Editing a nanobody against ferrous iron transport protein A

The target is ferrous iron transport protein A from a Gammaproteobacteria bacterium.

Target sequence: MISLSMIKQGESARIIRYKSHPPHAHQLQSLGLVPGTVVSIHRVAPLGDPIHLKLRDYDLCLRRDDLECISVAQITR

Starting nanobody, numbered sequentially rather than by an antibody scheme: QVQLQESGGGLVQAGGSLRLSCAASERTLSNYSIGWFRQGPGKEREFAAAIAWSTGSTYYADSVKGRFTISRDNDKNTVYLQMNSLKPDDTAVYYCAAGKTAGSVIPLNASSYPYWGQGTQVTVSS

Modelled complex:
Amino acid sequence: MISLSMIKQGESARIIRYKSHPPHAHQLQSLGLVPGTVVSIHRVAPLGDPIHLKLRDYDLCLRRDDLECISVAQITR
Amino acid sequence: QVQLQESGGGLVQAGGSLRLSCAASERTLSNYSIGWFRQGPGKEREFAAAIAWSTGSTYYADSVKGRFTISRDNDKNTVYLQMNSLKPDDTAVYYCAAGKTAGSVIPLNASSYPYWGQGTQVTVSS
């Protein structure tokens, strides 16, 4: 089980749980980053940030640090 | 409830510059992404640029990256879009939009932004 911040460009993962609760964790969940959701890393900028994340119905741009609190199961293939 | 008022649109020659302003009525924007969408003739509204208010993190669509710069003025609750090297394809109605967000996260879809200004026309002639 790994952090969402470790998923690489072109890969997907399913959110399992939040392993910590930084001040903005509740609002990340309100943006759709909730347990059970499949997310894909569409693009990582050349310097490693920002990250373009795709969900089923929408896209978010965010930073790697925003993802460290989220545990995921990687989806290969 | 956020009320947004754009200004700064107009007619400009290709290669020219314009600065758009978006004044927000709300005093507290700390949990908001504020940004610009644009809609060209016969096209769907598309993301151009946005800034996460609390962190100052910015994101630009590929079509404007390197030519447009978004910034904020905390004291005036205002977001600016500096548009340089304008091309006829930049002709559009530019809408300021606000949506709640977290940290440096910037939502990229218009559906994530419940608050909108009335729009300002930018026309770039050849």

Every structure and outcome here is computed, not measured, with each effect judged by comparing how a model scores the predicted interfaces.

Trial 1. What does Leu108Thr, in the binder's CDR3, do to the starting design?

Prediction: The variant is far inferior by the score. Leu108 rests against the target's His52, Asp59, Leu60 and Cys61, all in strands, and forms a backbone-to-backbone hydrogen bond with Asp59. With threonine, the model finds no reliable placement for the binder. A shorter, more polar side chain probably cannot cover this patch. The starting design remains the current lead.

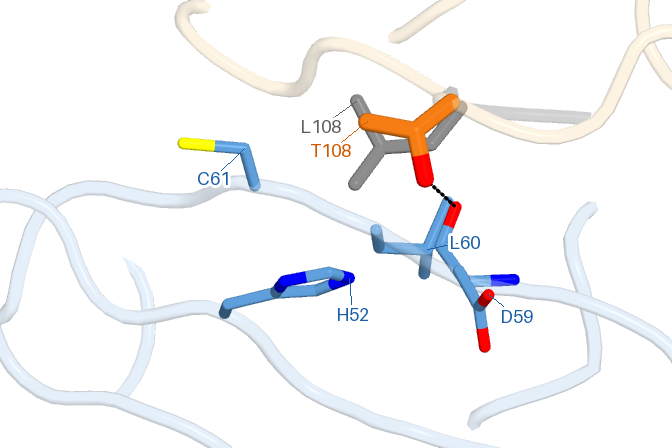
Leu108Thr beside target His52, Asp59, Leu60 and Cys61, with the old side chain gray, the new one orange and target residues blue. Dashes in these pictures mark polar contacts in a single prediction; the discussion ignores those that don't recur across predictions.

Trial 2. How does Leu108Arg fare at the same position?

Prediction: Predicted binding is reduced, and the pose is again uncertain. Arginine has ample length and could in principle pair with the target's Asp59, but its charged tip may be a poor substitute for leucine's compact, nonpolar end. Leu108 stays.

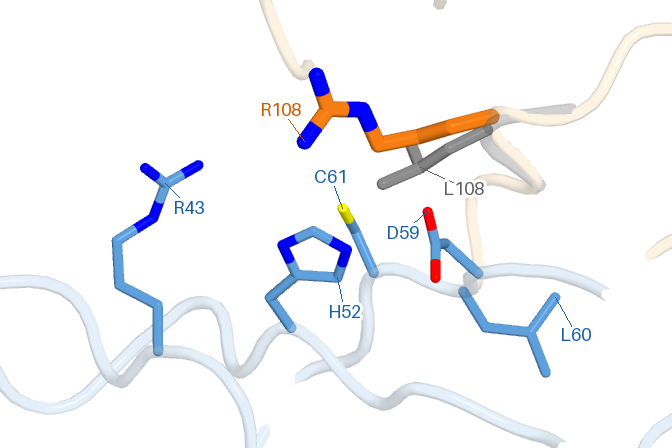
Leu108Arg with target Arg43, His52, Asp59, Leu60 and Cys61.

Trial 3. What follows from combining Tyr59Arg in CDR2 with Ser104Ala in CDR3?

Prediction: By the model, this variant is less likely to bind. The binder's Tyr59 lies against target Pro50 and Cys61, while Ser104 meets target Arg63 and hydrogen bonds to Asp66. The edits trade an aromatic ring for a charge and remove a hydroxyl. No dependable pose emerges, and either change could be responsible, so neither is kept.

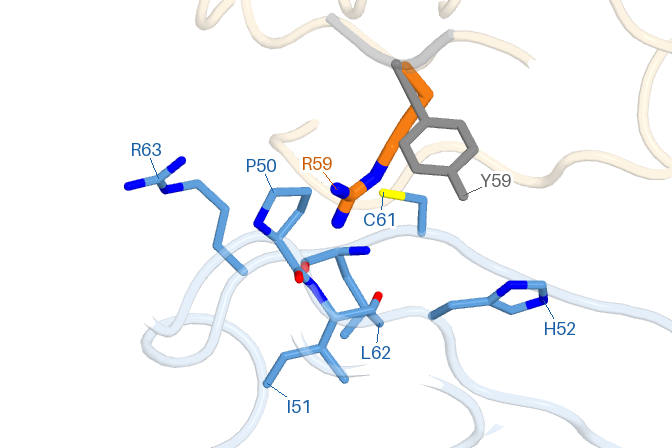
Tyr59Arg, laid onto the earlier design's pose, near target Pro50, His52, Cys61 and Arg63.

Trial 4. What happens with Ala102Ile and Val105Gln together in CDR3?

Prediction: The pair is inferior by the score. In the current lead, Ala102 sits against Gln27 and Leu28 of a target helix, and Val105 nestles among target Leu31, Leu60 and Leu62. The variant cannot be placed with confidence. A polar amide among leucines is a plausible cause, as is crowding by isoleucine. Both edits are dropped.

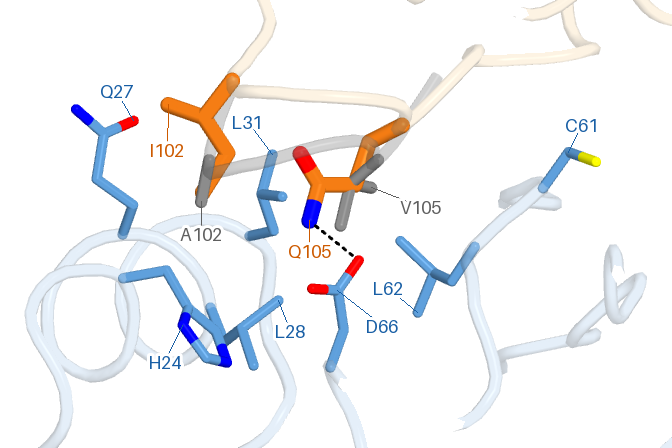
Ala102Ile and Val105Gln with target Gln27, Leu28, Leu31 and Leu62.

Trial 5. What is the effect of Leu108Tyr?

Prediction: The model rates binding as less likely and settles on no clear pose. Tyrosine offers plenty of nonpolar surface, but its long, flat ring may not fit where leucine meets the target's His52 and Cys61. The current lead is unchanged.

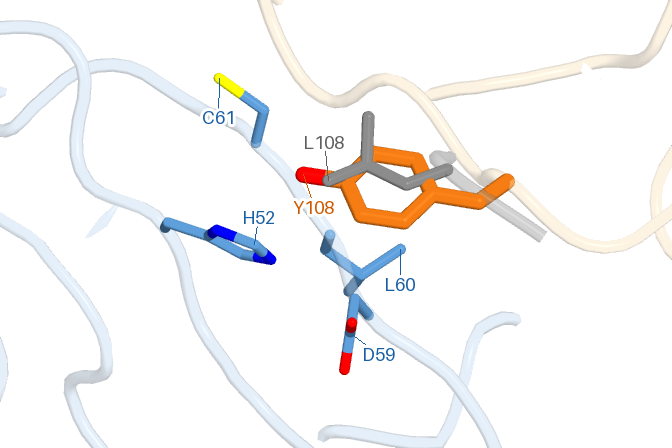
Leu108Tyr beside target His52, Asp59, Leu60 and Cys61.

Trial 6. How does the design respond to Ser57Met in CDR2?

Prediction: Predicted binding is improved. The binder's Ser57 only grazes target Arg63, whereas methionine reaches across Pro50, Cys61, Leu62 and Arg63. A long, flexible, nonpolar side chain appears to cover surface that serine leaves unused. This variant becomes the current lead.

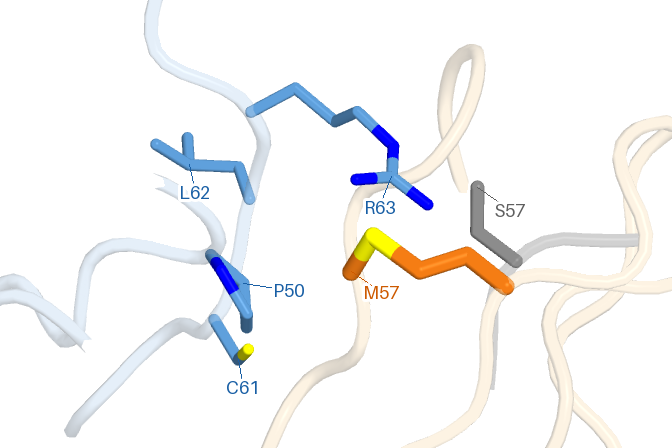
Ser57Met with target Pro50, Cys61, Leu62 and Arg63.

Trial 7. What does Gly103Arg do in CDR3?

Prediction: The variant is about level with the current lead by the score. Glycine hardly meets the target's Gln27, while arginine lies against target His24, hydrogen bonds to it and forms a salt bridge with Asp66. The new contacts bring no evident gain, perhaps because shedding water and immobilizing a long side chain offset them. Gly103 is retained.

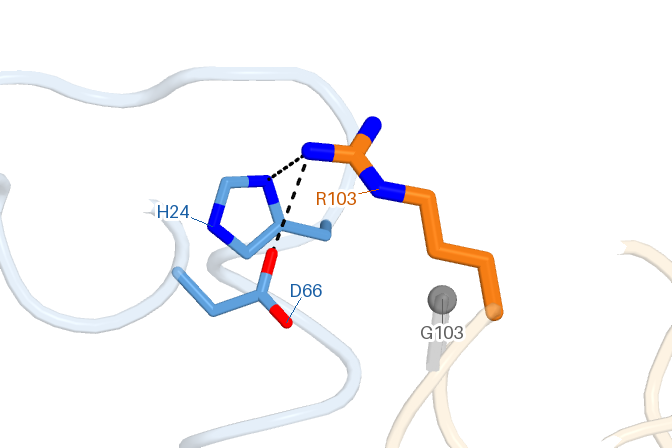
Gly103Arg with target His24 and Asp66.

Trial 8. What comes of pairing Val105Thr with Leu108Pro?

Prediction: Predicted binding is sharply reduced, with no trustworthy pose. Threonine brings a hydroxyl to the spot where valine meets the target's Leu31, Leu60 and Leu62. Proline lacks a backbone NH and restricts the chain just where Leu108 bonds to the backbone of target Asp59. Either could be disruptive, and neither is carried forward.

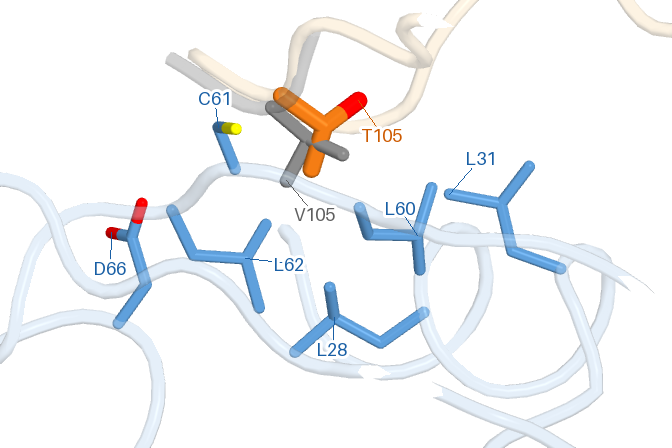
Val105Thr, one edit of the pair, among target Leu28, Leu31, Leu60 and Leu62.

Trial 9. Where does Leu108Val leave the design?

Prediction: It is less likely to bind, by the model, and its placement is uncertain. Valine is nonpolar but shorter than leucine, and it branches next to the backbone. Together with the earlier edits here, this suggests that the patch around the target's His52 and Leu60 selects for shape as well as hydrophobicity. Leucine stays.

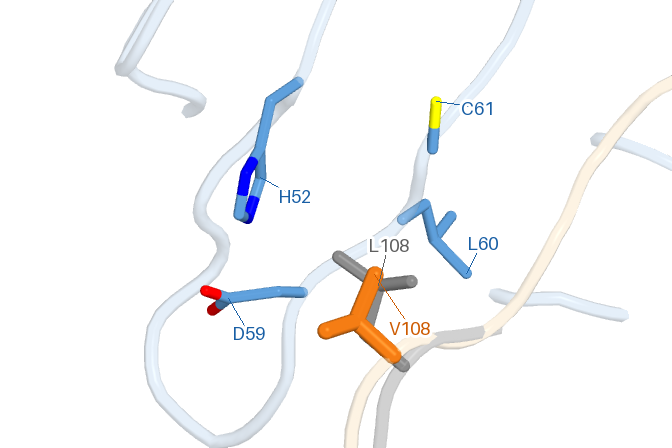
Leu108Val beside target His52, Asp59, Leu60 and Cys61.

Trial 10. What results from Met57Ser in CDR2 with Thr101Ser in CDR3?

Prediction: Predicted binding is essentially unchanged. Serine at binder position 57 gives up methionine's spread and only brushes target Arg63. Thr101 lightly touches target Gln27 and Leu31, and Ser101 just Gln27. Elsewhere, the binder's Ser104 gains a hydrogen bond to target Asp66. That bond may compensate, but the tie cautions against treating Met57 as essential. The current lead keeps Met57 and Thr101.

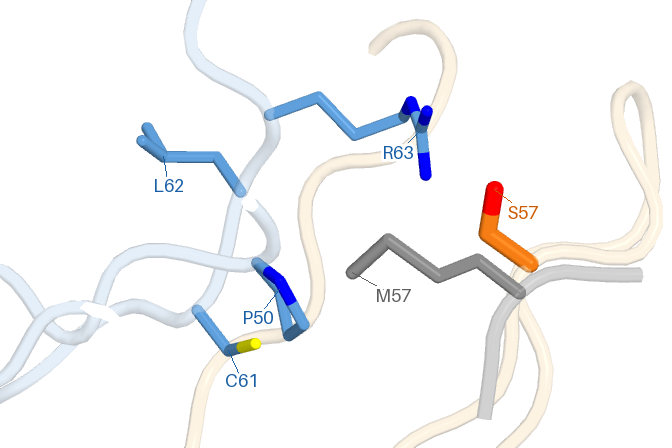
Met57Ser, one edit of the pair, with target Pro50, Cys61, Leu62 and Arg63.

Trial 11. How do the neighboring CDR3 edits Val105Ile and Ile106Met perform?

Prediction: The variant is far superior by the score. Position 105 shifts from target Leu31, Leu60 and Leu62 to Gln27, Leu28 and Leu62. Met106 keeps isoleucine's backbone hydrogen bond with target Cys61 and also rests against that residue. The binder's Thr101 gains a hydrogen bond to target Gln27, while Met57 loses its contact with Cys61. A closer nonpolar fit is a reasonable explanation, though the credit cannot be divided. Both edits enter the current lead.

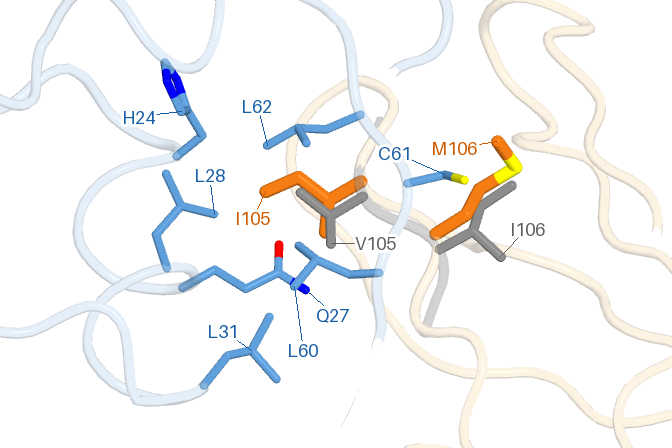
Val105Ile and Ile106Met with target Gln27, Leu28, Leu31, Leu60, Cys61 and Leu62.

Trial 12. What does Met106Leu change?

Prediction: The model finds binding about as likely as before. Leucine preserves both the backbone hydrogen bond and the packing with target Cys61, and the binder's Met57 regains its contact there. Methionine's sulfur thus seems dispensable when a nonpolar side chain of similar size takes over. Met106 remains in the current lead.

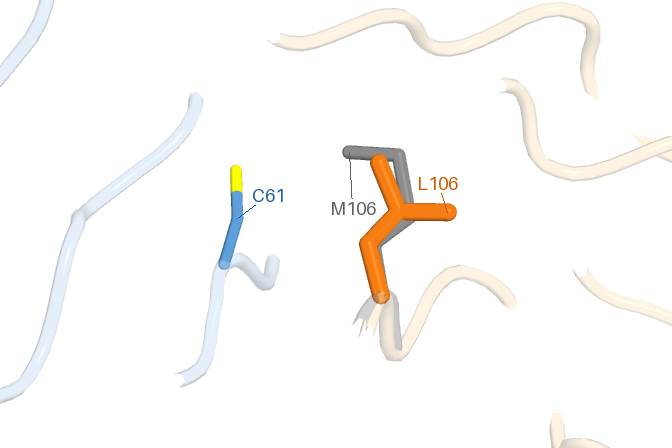
Met106Leu next to target Cys61.

Trial 13. What happens when Tyr59Phe accompanies Met106Ala?

Prediction: Predicted binding is greatly reduced. The binder's Tyr59 now hydrogen bonds to target His52 and lies against His52 and Cys61; phenylalanine keeps the packing but has no hydroxyl for the bond. Ala106 retains the backbone bond to Cys61 but no longer covers that residue. A hydrogen bond gained between binder Ser104 and target Asp66 does not rescue the variant. The missing hydroxyl, the missing bulk or both may matter, and both edits are discarded.

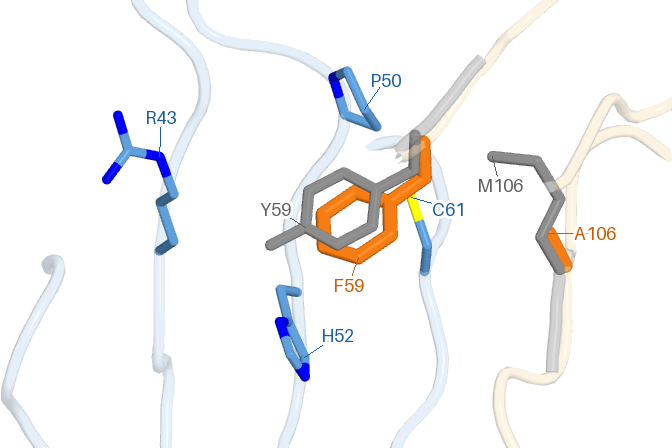
Tyr59Phe and Met106Ala with target Arg43, Pro50, His52 and Cys61.

Trial 14. How does Thr58Tyr in CDR2 fare alongside Gly99Val in CDR3?

Prediction: This variant is more likely to bind, by the model. Binder position 58 only skims target Pro50 before and after, and position 99 has no lasting target contact in either form. Elsewhere, the binder's Ser112 gains a hydrogen bond to the target's own Tyr58, and Thr101 loses its bond to target Gln27. These contacts do not explain the result, though an indirect effect on loop shape is possible. The current lead takes both edits.

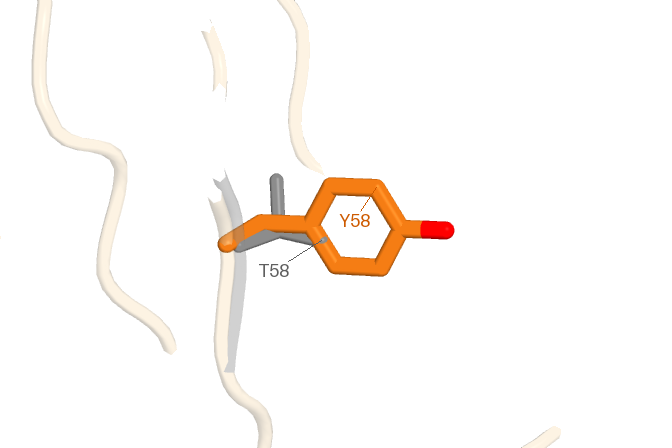
Thr58Tyr, with no target residue close enough to be drawn.

Trial 15. What do Ala102Val and Ser104Pro do together in CDR3?

Prediction: The pair is superior by the score. Ala102 by now lies against target His24, with a backbone hydrogen bond to Gln27; valine keeps both and also reaches Pro23. Pro104 meets target Arg63 as serine did, and may stiffen the loop. The binder's Asn109 gains a hydrogen bond to the backbone of target Asp57, while Ile105 loses its packing with target Gln27, Leu28 and Leu62. The loop seems to resettle, with neither edit separately accountable. Both join the current lead.

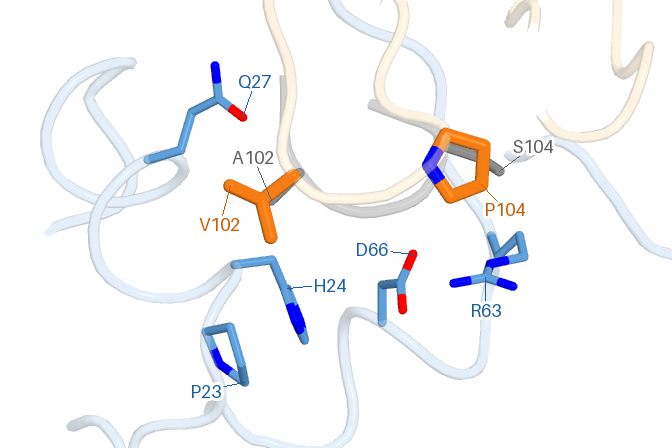
Ala102Val and Ser104Pro with target Pro23, His24, Gln27, Arg63 and Asp66.

Trial 16. What is the outcome of Pro107Met in CDR3?

Prediction: The model considers binding much less likely and offers no reliable pose. Pro107 makes only glancing contact with the target's Tyr58, Asp59 and Leu60, so lost packing explains little. Its ring may instead hold the chain in shape between Met106 and Leu108, which both bond to the target's backbone. Proline stays.

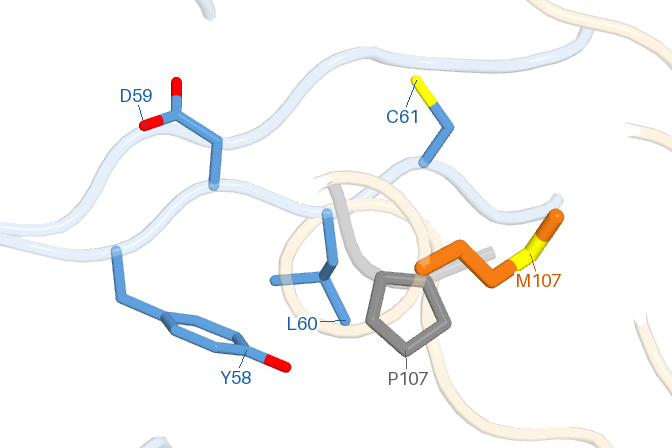
Pro107Met, laid onto the earlier design's pose, beside target Tyr58, Asp59, Leu60 and Cys61.

Trial 17. How does Thr101His in CDR3 turn out?

Prediction: Predicted binding is strongly reduced. Thr101 sits against target Gln27, which histidine scarcely reaches. The binder's Lys100 loses its backbone hydrogen bond to Gln27, and Val102 parts from target Pro23 and His24. New contacts, from binder Tyr59 to target Arg43 and from Pro104 to target His24 and Asp66, do not make up the difference. The larger ring probably displaces this stretch of loop from the helix. Thr101 is kept.

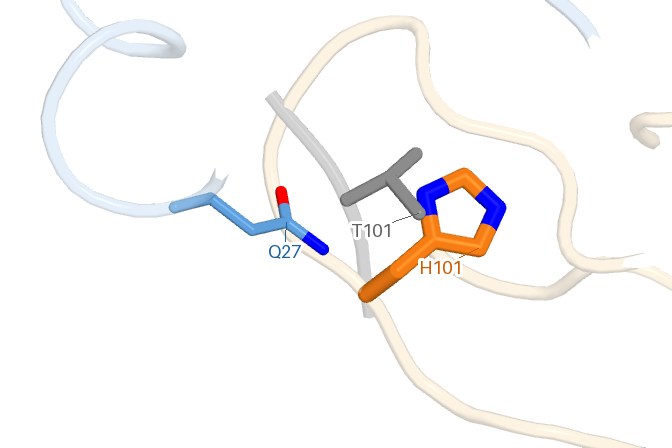
Thr101His next to target Gln27.

The best design overall comes from trial 15 and carries Ser57Met, Thr58Tyr, Gly99Val, Ala102Val, Ser104Pro, Val105Ile and Ile106Met. It is far superior to the start by the score, and its interface is predicted with confidence.

Final sequence: QVQLQESGGGLVQAGGSLRLSCAASERTLSNYSIGWFRQGPGKEREFAAAIAWSTGMYYYADSVKGRFTISRDNDKNTVYLQMNSLKPDDTAVYYCAAVKTVGPIMPLNASSYPYWGQGTQVTVSS

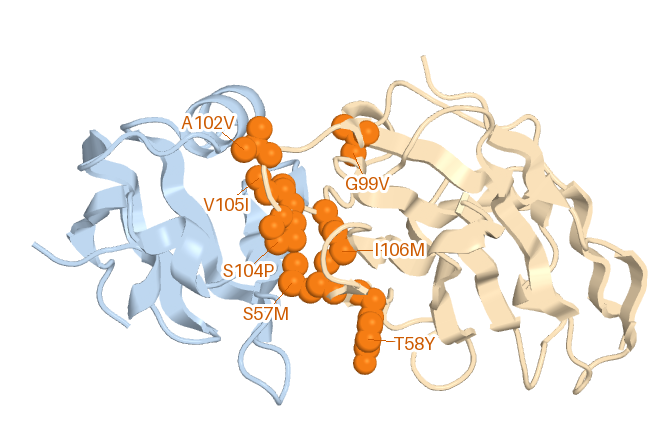
The whole final complex, with the target pale blue, the binder pale orange and side chains that differ from the start as orange spheres.

The predictions favor a binder whose CDR3 runs along the target strand holding Asp59 to Cys61, secured by backbone hydrogen bonds from positions 106 and 108. They prefer leucine at 108, proline at 107, and methionine or leucine at 106 to cover target Cys61. Further along, binder Asn109 bonds to the backbone of target Asp57 and Asp59, and Ser112 bonds to target Tyr58.

Around the target's Pro23, His24 and Gln27, the favored design has compact side chains, Thr101 and Val102, with the backbone of Lys100 and Val102 bonding to Gln27. Pro104 meets target Arg63. Position 105 is nonpolar in every lead, though it makes no firm contact in the final one. In CDR2, Tyr59 supplies a ring against target His52 and Cys61 and hydrogen bonds to His52 and Arg43, which also forms a salt bridge with the binder's framework Asp62. Met57 covers target Pro50, Leu62 and Arg63, but appears less essential.

The predictions argue against smaller, charged or aromatic replacements for Leu108, methionine at 107 and histidine at 101. Polar side chains at 105, alanine at 106 and replacements for Tyr59 also deserve caution, although each was tried only alongside another edit. An added salt bridge to target Asp66 brings no predicted gain, so the model appears to favor close fit and a well-placed backbone over simply adding contacts.